# Exploring a minibinder against a bacterial polyketide cyclase/dehydrase

The target is a bacterial polyketide cyclase/dehydrase.

Target sequence: MSKVSMSTRIDASANQVWKVLSDFNGIPVFVDAFEKSTMEGLGVGAVRSLTLKSGGPPIVEKLERIDELAKTLSYSIVTSPLPLKDYFSTVEVIDLGSGQCEVKWYSTFEPKDVPEAEAVKIVEGVYTGGFEGLKKLFGAKLLK

Starting binder: EEEEEEEEEEGLTPAERRRRRRMRGTFDFLREFPGFTKASIASFLRRYPPRFRRFTSRLLRELEQ

A model of the two together, with the target as the first chain:
């Protein structure tokens, strides 16, 4: 079982950042690589389909858990072009006070047809890109 | 250097053809998504077995465009 855990600090309140992250169909708001997200169902069990601007097969993910008080959301991959299987991920927003928060993003998975180190690098790159998008979103709109 | 022509030349099994389709999908994702450099993508492509070398060479050329 492979694991990745990464975190970043965002110069926005936990509530502001959670509002963006808790919208399961809202990924394109902060990840510019996606053209659109469509969703089937509502709440836990809902399935989002993410389409890259370049086209190609979508990344299809299922909402597994959401906890508004803890500001955590967990999801799994149903199908994707990435060389991963049994992917389960959690995003957590932690209030740091003073208009700041920490976003923690962690997962377990198995590599598929690639060495573990390459699968880990891919997941780390995804999280780096997602964190970069969040920082751009909140840096452009609200900065203290 | 079409993907179908490369598949025929390599004599890939159905499982290997599925893996190659995943390789294409992975490559397209890594090129588009922030957080990956040309160097990191090239490194990833070099991890595939020699059976796929014509295909990965084509992807490496695409990466440089």
């Amino acid at each position: 079982m492979s694991k990745v855990s990464m975190s970043t600090r965002i110069d926005a309140s936990a509530n502001q950042v959670w509002k963006v992250l808790s919208d399961f169909n809202g990924i394109p708001v902060f990840v510019d690589a996606f053209e659109k997200s469509t969703m089937e169902g509502l709440g836990v069990g809902a399935v989002r389909s993410l389409t890259l601007k370049s086209g190609g097969p979508p990344i299809v993910e299922k909402l597994e858990r959401i906890d508004e008080l803890a500001k955590t959301l967990s999801y799994s991959i149903v199908t994707s072009p990435l060389p991963l299987k049994d992917y389960f991920s959690t995003v957590e927003v932690i209030d740091l006070g003073s208009g700041q928060c920490e976003v923690k993003w962690y997962s377990t998975f198995e590599p598929k047809d690639v060495p573990e180190a390459e699968a880990v690098k891919i997941v780390e790159g995804v999280y780096t890109g997602g964190f970069e998008g969040l920082k751009k979103l909140f840096g452009a709109k609200l900065l203290k | 250097e079409e993907e179908e022509e490369e598949e025929e030349e390599e004599g890939l099994t159905p499982a290997e053809r599925r893996r190659r389709r995943r390789m294409r999908g992975t490559f397209d994702f890594l090129r588009e998504f922030p957080g990956f450099t040309k160097a990191s993508i090239a490194s990833f492509l070099r991890r595939y077995p020699p059976r796929f070398r014509r295909f990965t060479s084509r992807l490496l050329r695409e990466l440089e465009q």

Every structure and binding effect described here is inferred by computation, and none is measured.

## 1. Candidate p.Arg47Ala

Problem: Arg47, in the binder's third helix, rests against the target's Glu118. What does shortening it to alanine do?

Solution: Predicted affinity rises, and this becomes the best design so far. Ala47 touches target Pro115 and Glu118, binder Ser43 gains a hydrogen bond to Glu118, and binder Tyr48 reaches target Val114. The small side chain probably lets the helix settle closer.

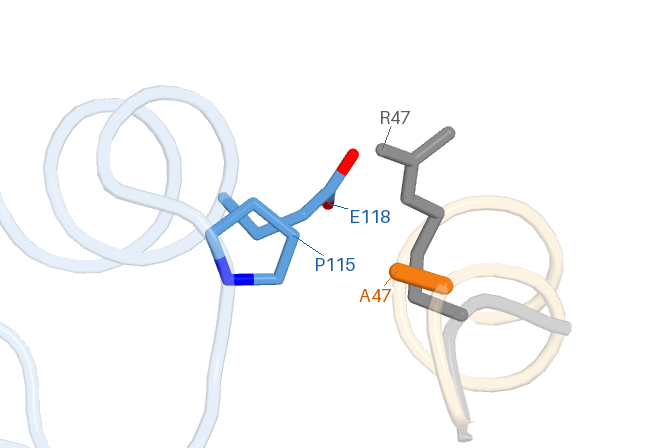
The p.Arg47Ala replacement near target Pro115 and Glu118, with the old side chain gray, the new one orange and target residues blue. Dashes in these pictures mark polar contacts in a single prediction; only those that persist from model to model count as bonds in the text.

## 2. Candidate p.Ser43Pro

Problem: Ser43, in the same helix, hydrogen-bonds to target Glu118. How does proline fare here?

Solution: The calculation strongly disfavors it and finds no reliable binding arrangement, so serine stays. Proline lacks both the hydroxyl and the backbone NH, and may distort the helix.

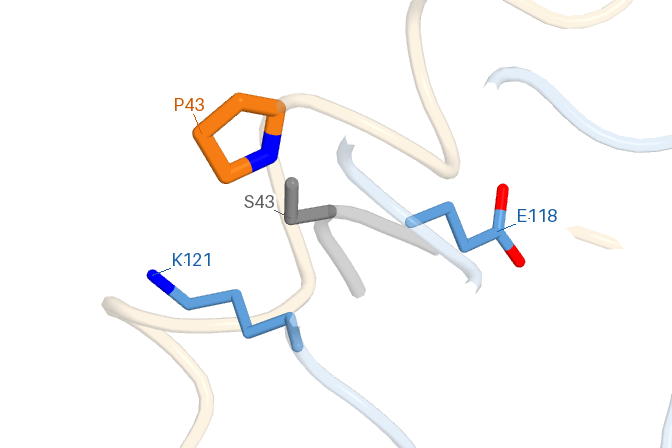
The p.Ser43Pro replacement near target Glu118 and Lys121.

## 3. Candidate p.Glu32Ala with p.Leu60Val

Problem: Glu32, in the binder's second helix, touches target Ala33, Leu52 and Ser54, while Leu60, in the fourth, makes no lasting target contact. What if both shrink?

Solution: Predicted affinity is essentially unchanged, and neither replacement is kept. Ala32 only grazes Ala33 and Ser54, Val60 stays off the interface, and binder Phe29 picks up target Pro81. Glutamate seems dispensable at this stage, though the paired changes could offset each other.

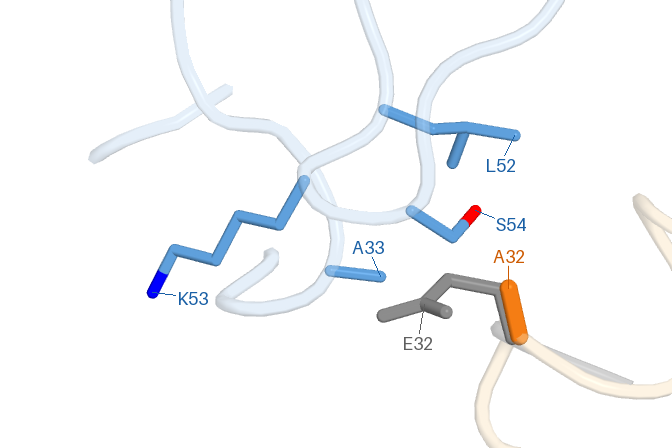
The p.Glu32Ala replacement near target Ala33, Leu52, Lys53 and Ser54.

## 4. Candidate p.Thr26Trp with p.Phe36Thr

Problem: Thr26, in the binder's second helix, hydrogen-bonds to the backbone of target Pro81 and touches Pro83. The binder's loop residue Phe36 covers target Ile122, Gly125 and Val126. What follows from enlarging one and shrinking the other?

Solution: The pair underperforms badly in silico, with no trustworthy placement, and is dropped. Tryptophan may crowd the target loop, or threonine may leave a hydrophobic patch uncovered; this candidate cannot separate the two.

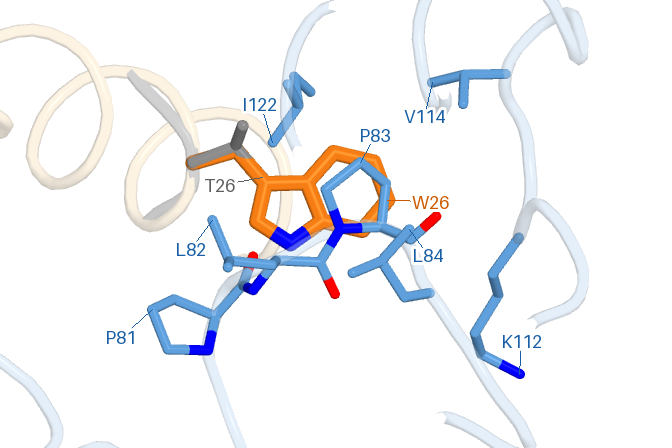
The p.Thr26Trp replacement, laid onto the earlier design's pose, near target Pro81, Leu82, Pro83 and Ile122.

## 5. Candidate p.Thr26Leu with p.Gly35Ser

Problem: Binder Thr26 still meets target Pro81 and Pro83, and the binder's loop residue Gly35 skims target Gly125, Thr128, Gly129 and Glu132. How do leucine and serine compare?

Solution: This candidate is expected to be a stronger binder, and both replacements enter the best design so far. Leu26 lies against target Leu82, while Ser35 touches Gly125 and Thr128 and hydrogen-bonds to the Gly125 backbone. Binder Glu32 gains hydrogen bonds to target Ser54, although binder Arg19 leaves target Asp113. Either the hydrophobic contact or the new polar bonds could explain the gain.

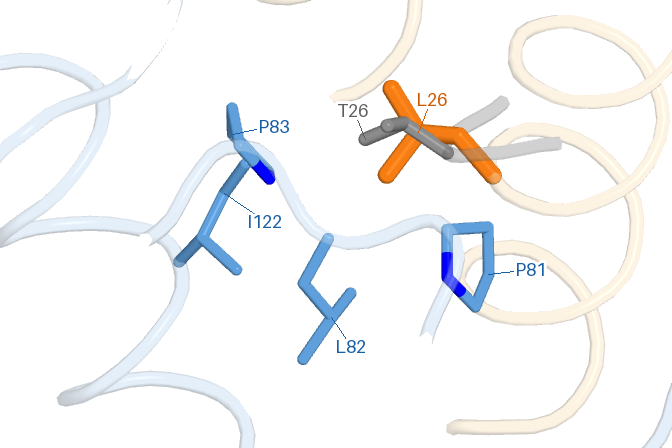
The p.Thr26Leu replacement near target Pro81, Leu82, Pro83 and Ile122.

## 6. Candidate p.Phe44Tyr

Problem: Phe44, in the binder's third helix, lies against target Glu118, Lys121 and Ile122. What does an added hydroxyl do?

Solution: The predicted effect is strongly negative, with no dependable model of the complex, so phenylalanine stays. The site may lack room for a longer side chain, or a partner for its polar tip.

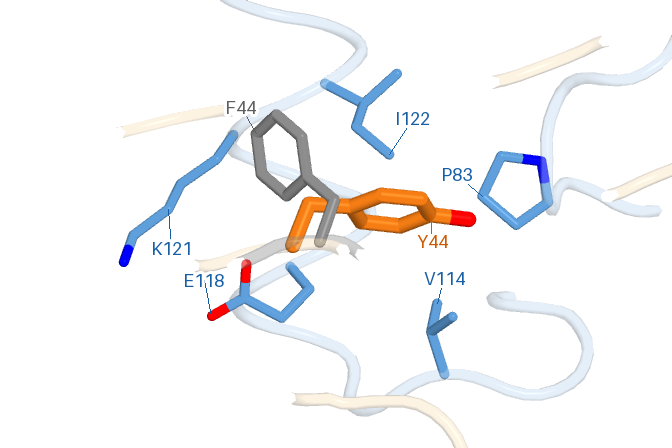
The p.Phe44Tyr replacement near target Pro83, Val114, Glu118, Lys121 and Ile122.

## 7. Candidate p.Phe36Tyr

Problem: Binder Phe36 sits over Ile122, Gly125 and Val126 of a target helix. How does tyrosine behave here?

Solution: Predicted affinity falls steeply, the binder's position becomes uncertain, and the replacement is discarded. Burying a hydroxyl against this nonpolar surface probably costs hydration and may also cause crowding.

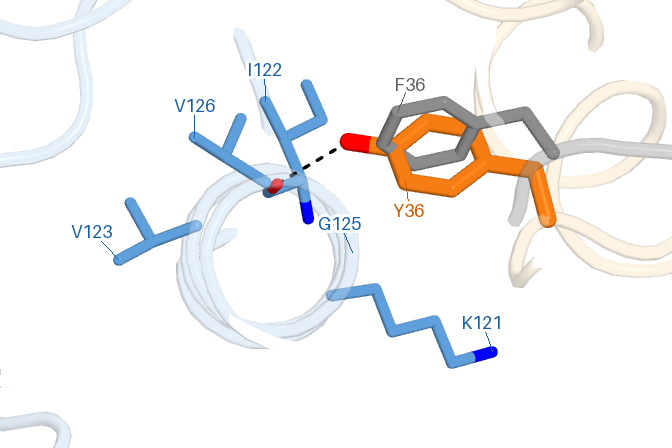
The p.Phe36Tyr replacement near target Ile122, Gly125 and Val126.

## 8. Candidate p.Ser35Gly

Problem: Binder Ser35 hydrogen-bonds to the backbone of target Gly125 and touches Gly125 and Thr128. What happens if it returns to glycine while Leu26 remains?

Solution: A weaker binder is expected, so serine is retained. Gly35 only brushes Gly125, and the hydrogen bond disappears. This isolates a contribution from Ser35, probably through that bond and perhaps through a less flexible loop.

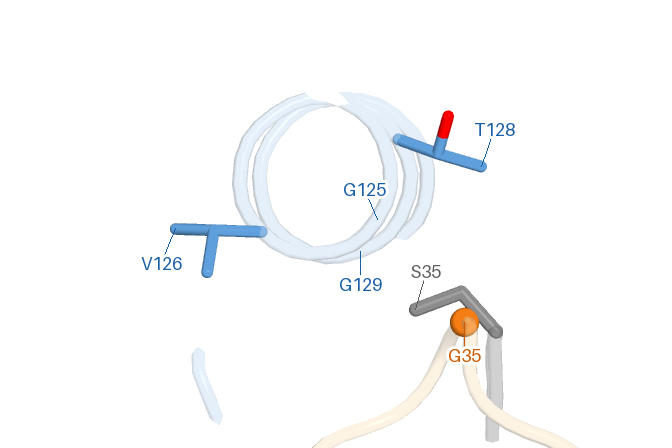
The p.Ser35Gly replacement near target Gly125, Val126, Thr128 and Gly129.

## 9. Candidate p.Arg51Leu

Problem: Arg51, in the binder's fourth helix, forms a salt bridge with target Asp113. What comes of making it hydrophobic?

Solution: The candidate underperforms by a wide margin in silico and is set aside. Leu51 holds no lasting target contact, and binder Phe52 also loses Asp113. The charge pair likely anchors this part of the binder to the target loop.

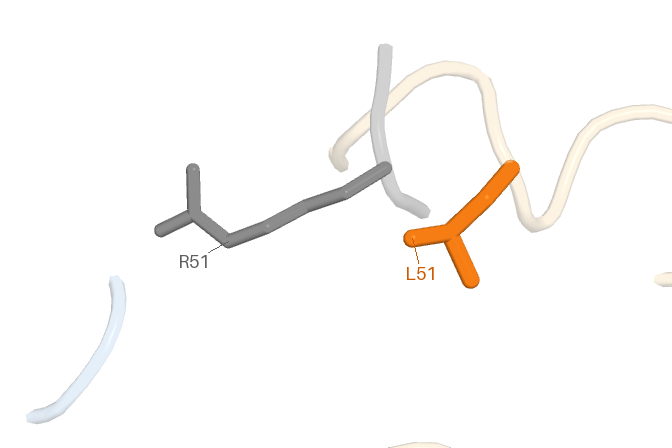
The p.Arg51Leu replacement, with the old binder laid onto the new pose and no target residue close enough to draw.

## 10. Candidate p.Phe36Asn

Problem: Binder Phe36 still covers target Ile122, Gly125 and Val126. How does a small amide compare with the ring?

Solution: Asparagine is heavily disfavored by the calculation, which yields no convincing docked structure, and Phe36 remains. As with tyrosine, a polar group seems ill suited to this patch, and asparagine also covers less of it.

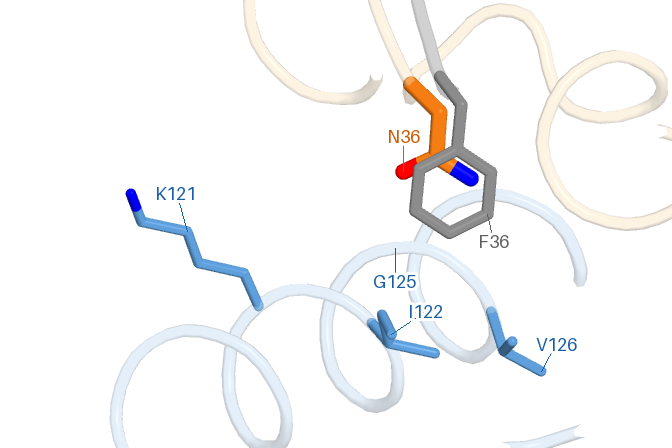
The p.Phe36Asn replacement near target Lys121, Ile122, Gly125 and Val126.

## 11. Candidate p.Phe36Leu with p.Phe52His

Problem: Binder Phe36 spans that same patch, and Phe52, in the fourth helix, leans on target Asp113. What do leucine and histidine bring?

Solution: Predicted affinity drops sharply, and neither is carried forward. Leu36 reaches only Gly125, and His52 has no persistent target contact. Binder Tyr48 and Arg51 lose Asp113 too. Both regions appear to loosen, so neither replacement can be blamed alone.

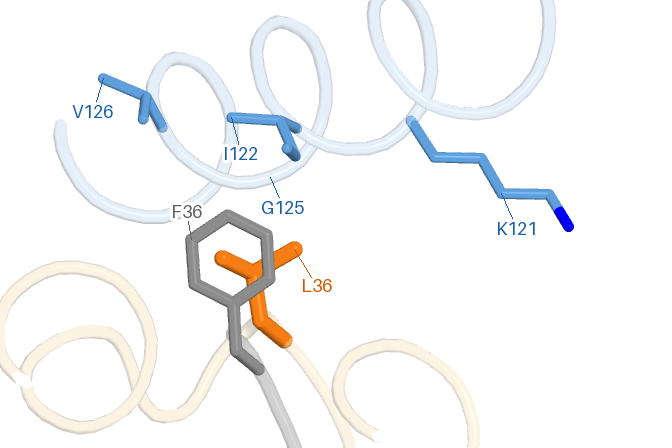
The p.Phe36Leu replacement near target Lys121, Ile122, Gly125 and Val126.

## 12. Candidate p.Leu26Ile

Problem: Binder Leu26 nestles against target Leu82. How does its isomer perform?

Solution: A much weaker binder is expected, and leucine stays. Ile26 touches Pro83 instead of Leu82. Like the original threonine, isoleucine branches next to the backbone, which may keep it from reaching Leu82 and suits a helix less well. The contact shift alone hardly explains so large an effect.

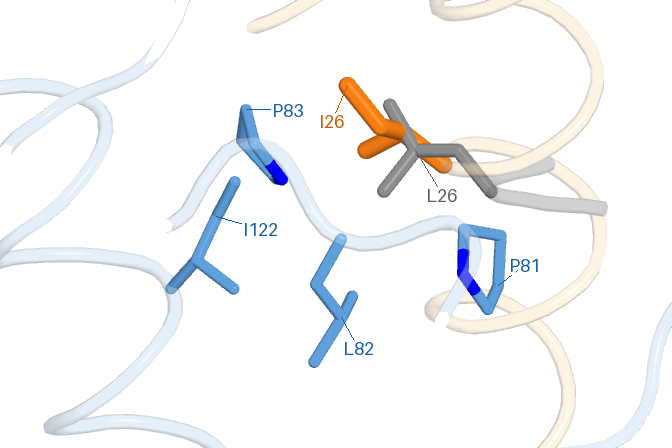
The p.Leu26Ile replacement near target Pro81, Leu82, Pro83 and Ile122.

## 13. Candidate p.Glu32Tyr

Problem: Binder Glu32 touches target Ala33, Leu52 and Ser54, and now hydrogen-bonds to the backbone and side chain of Ser54. What does tyrosine do in its place?

Solution: The predicted effect is negative, so glutamate is kept. Tyr32 meets Ala33 and Lys53 without those bonds, and binder Phe29 loses target Val126. Since alanine was tolerated earlier, the ring's bulk may matter as much as the missing bonds.

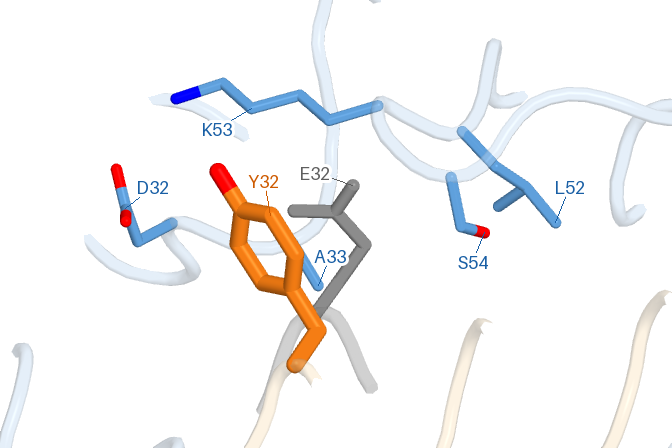
The p.Glu32Tyr replacement near target Asp32, Ala33, Leu52, Lys53 and Ser54.

## 14. Candidate p.Glu32Trp

Problem: With binder Glu32 still bonded to target Ser54, how does tryptophan compare?

Solution: It underperforms the best design so far in silico and is not adopted. Trp32 touches target Ala33, Lys53 and Ser54 but forms no hydrogen bond to them. Binder Phe29 again loses Val126, suggesting that large rings here disturb the neighboring hydrophobic contacts.

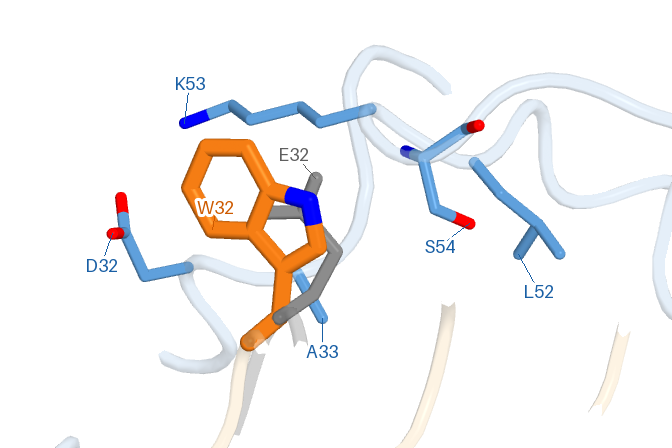
The p.Glu32Trp replacement near target Asp32, Ala33, Leu52, Lys53 and Ser54.

## 15. Candidate p.Phe44Ile

Problem: Binder Phe44 contacts target Glu118, Lys121 and Ile122. What results from a smaller, aliphatic side chain?

Solution: The calculation favors isoleucine, which joins the best design so far. Ile44 touches only Ile122, while binder Tyr48 gains target Pro83. Taken with the tyrosine result, this suggests a tight site where a compact hydrophobic residue lets its neighbors fit better.

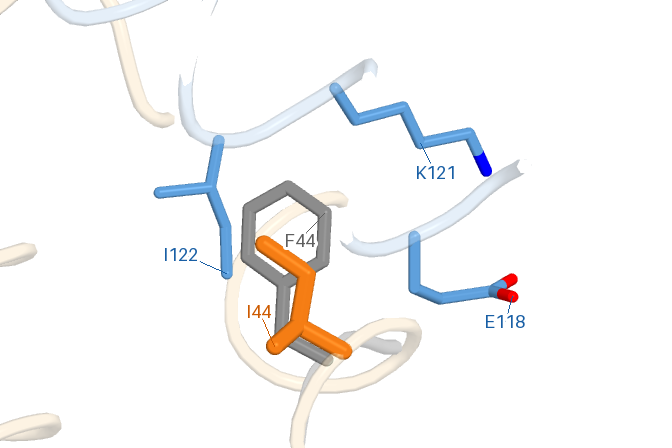
The p.Phe44Ile replacement near target Glu118, Lys121 and Ile122.

## 16. Candidate p.Phe33Trp

Problem: The binder's loop residue Phe33 touches target Val31, Ala33 and Val126. What does a larger ring do?

Solution: Predicted affinity stays about level, and phenylalanine is retained. Trp33 adds target Phe34 and Gly129 and hydrogen-bonds to the backbone of Gly125 and Val126. However, binder Phe29 loses target Phe34, Leu30 loses Ile122, and Arg22 loses its salt bridge to Asp113. The gains and losses may cancel.

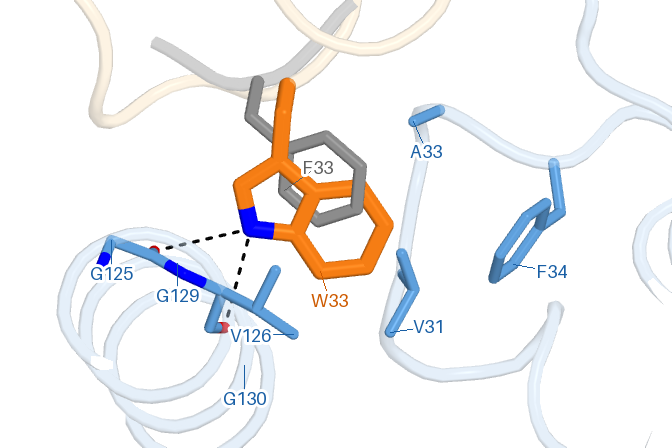
The p.Phe33Trp replacement near target Val31, Ala33, Phe34, Gly125, Val126 and Gly129.

## What the predictions favor

The best design overall is candidate 15, carrying p.Thr26Leu, p.Gly35Ser, p.Phe44Ile and p.Arg47Ala. It far outperforms the starting binder in silico, and its interface is modelled with confidence.

Final binder: EEEEEEEEEEGLTPAERRRRRRMRGLFDFLREFPSFTKASIASILRAYPPRFRRFTSRLLRELEQ

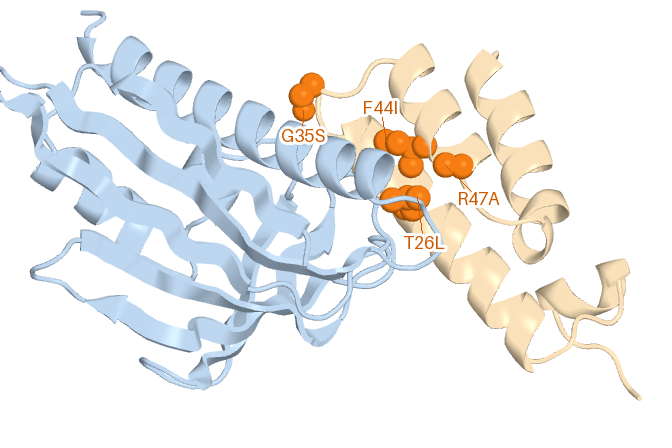
The final complex, with the target pale blue, the binder pale orange and side chains that differ from the start as orange spheres.

The predictions favor a hydrophobic center. Binder Phe29, never varied, touches target Phe34, Leu52, Ile59, Leu82 and Val126, while Leu30, Phe33 and Phe36 help cover the target helix bearing Ile122 and Val126. Position 36 does best with phenylalanine, whereas 33 accepts tryptophan too. Leucine suits position 26 against target Leu82, compact isoleucine suits 44 against Ile122, and alanine suits 47 beside Glu118.

Around this center, the models favor specific polar partners: binder Ser35 for the target's Gly125 backbone, and Arg51 for Asp113, which binder Arg22, Tyr48 and Phe52 also contact. Binder Glu32 pairs with target Ser54, though it may be less essential.

In the binder, the calculations argue against polar groups at 36, tyrosine at 44, large rings at 32, isoleucine at 26, glycine at 35, proline at 43 and trading the charge at 51 for leucine. Fit appears to matter more than the sheer extent of contact.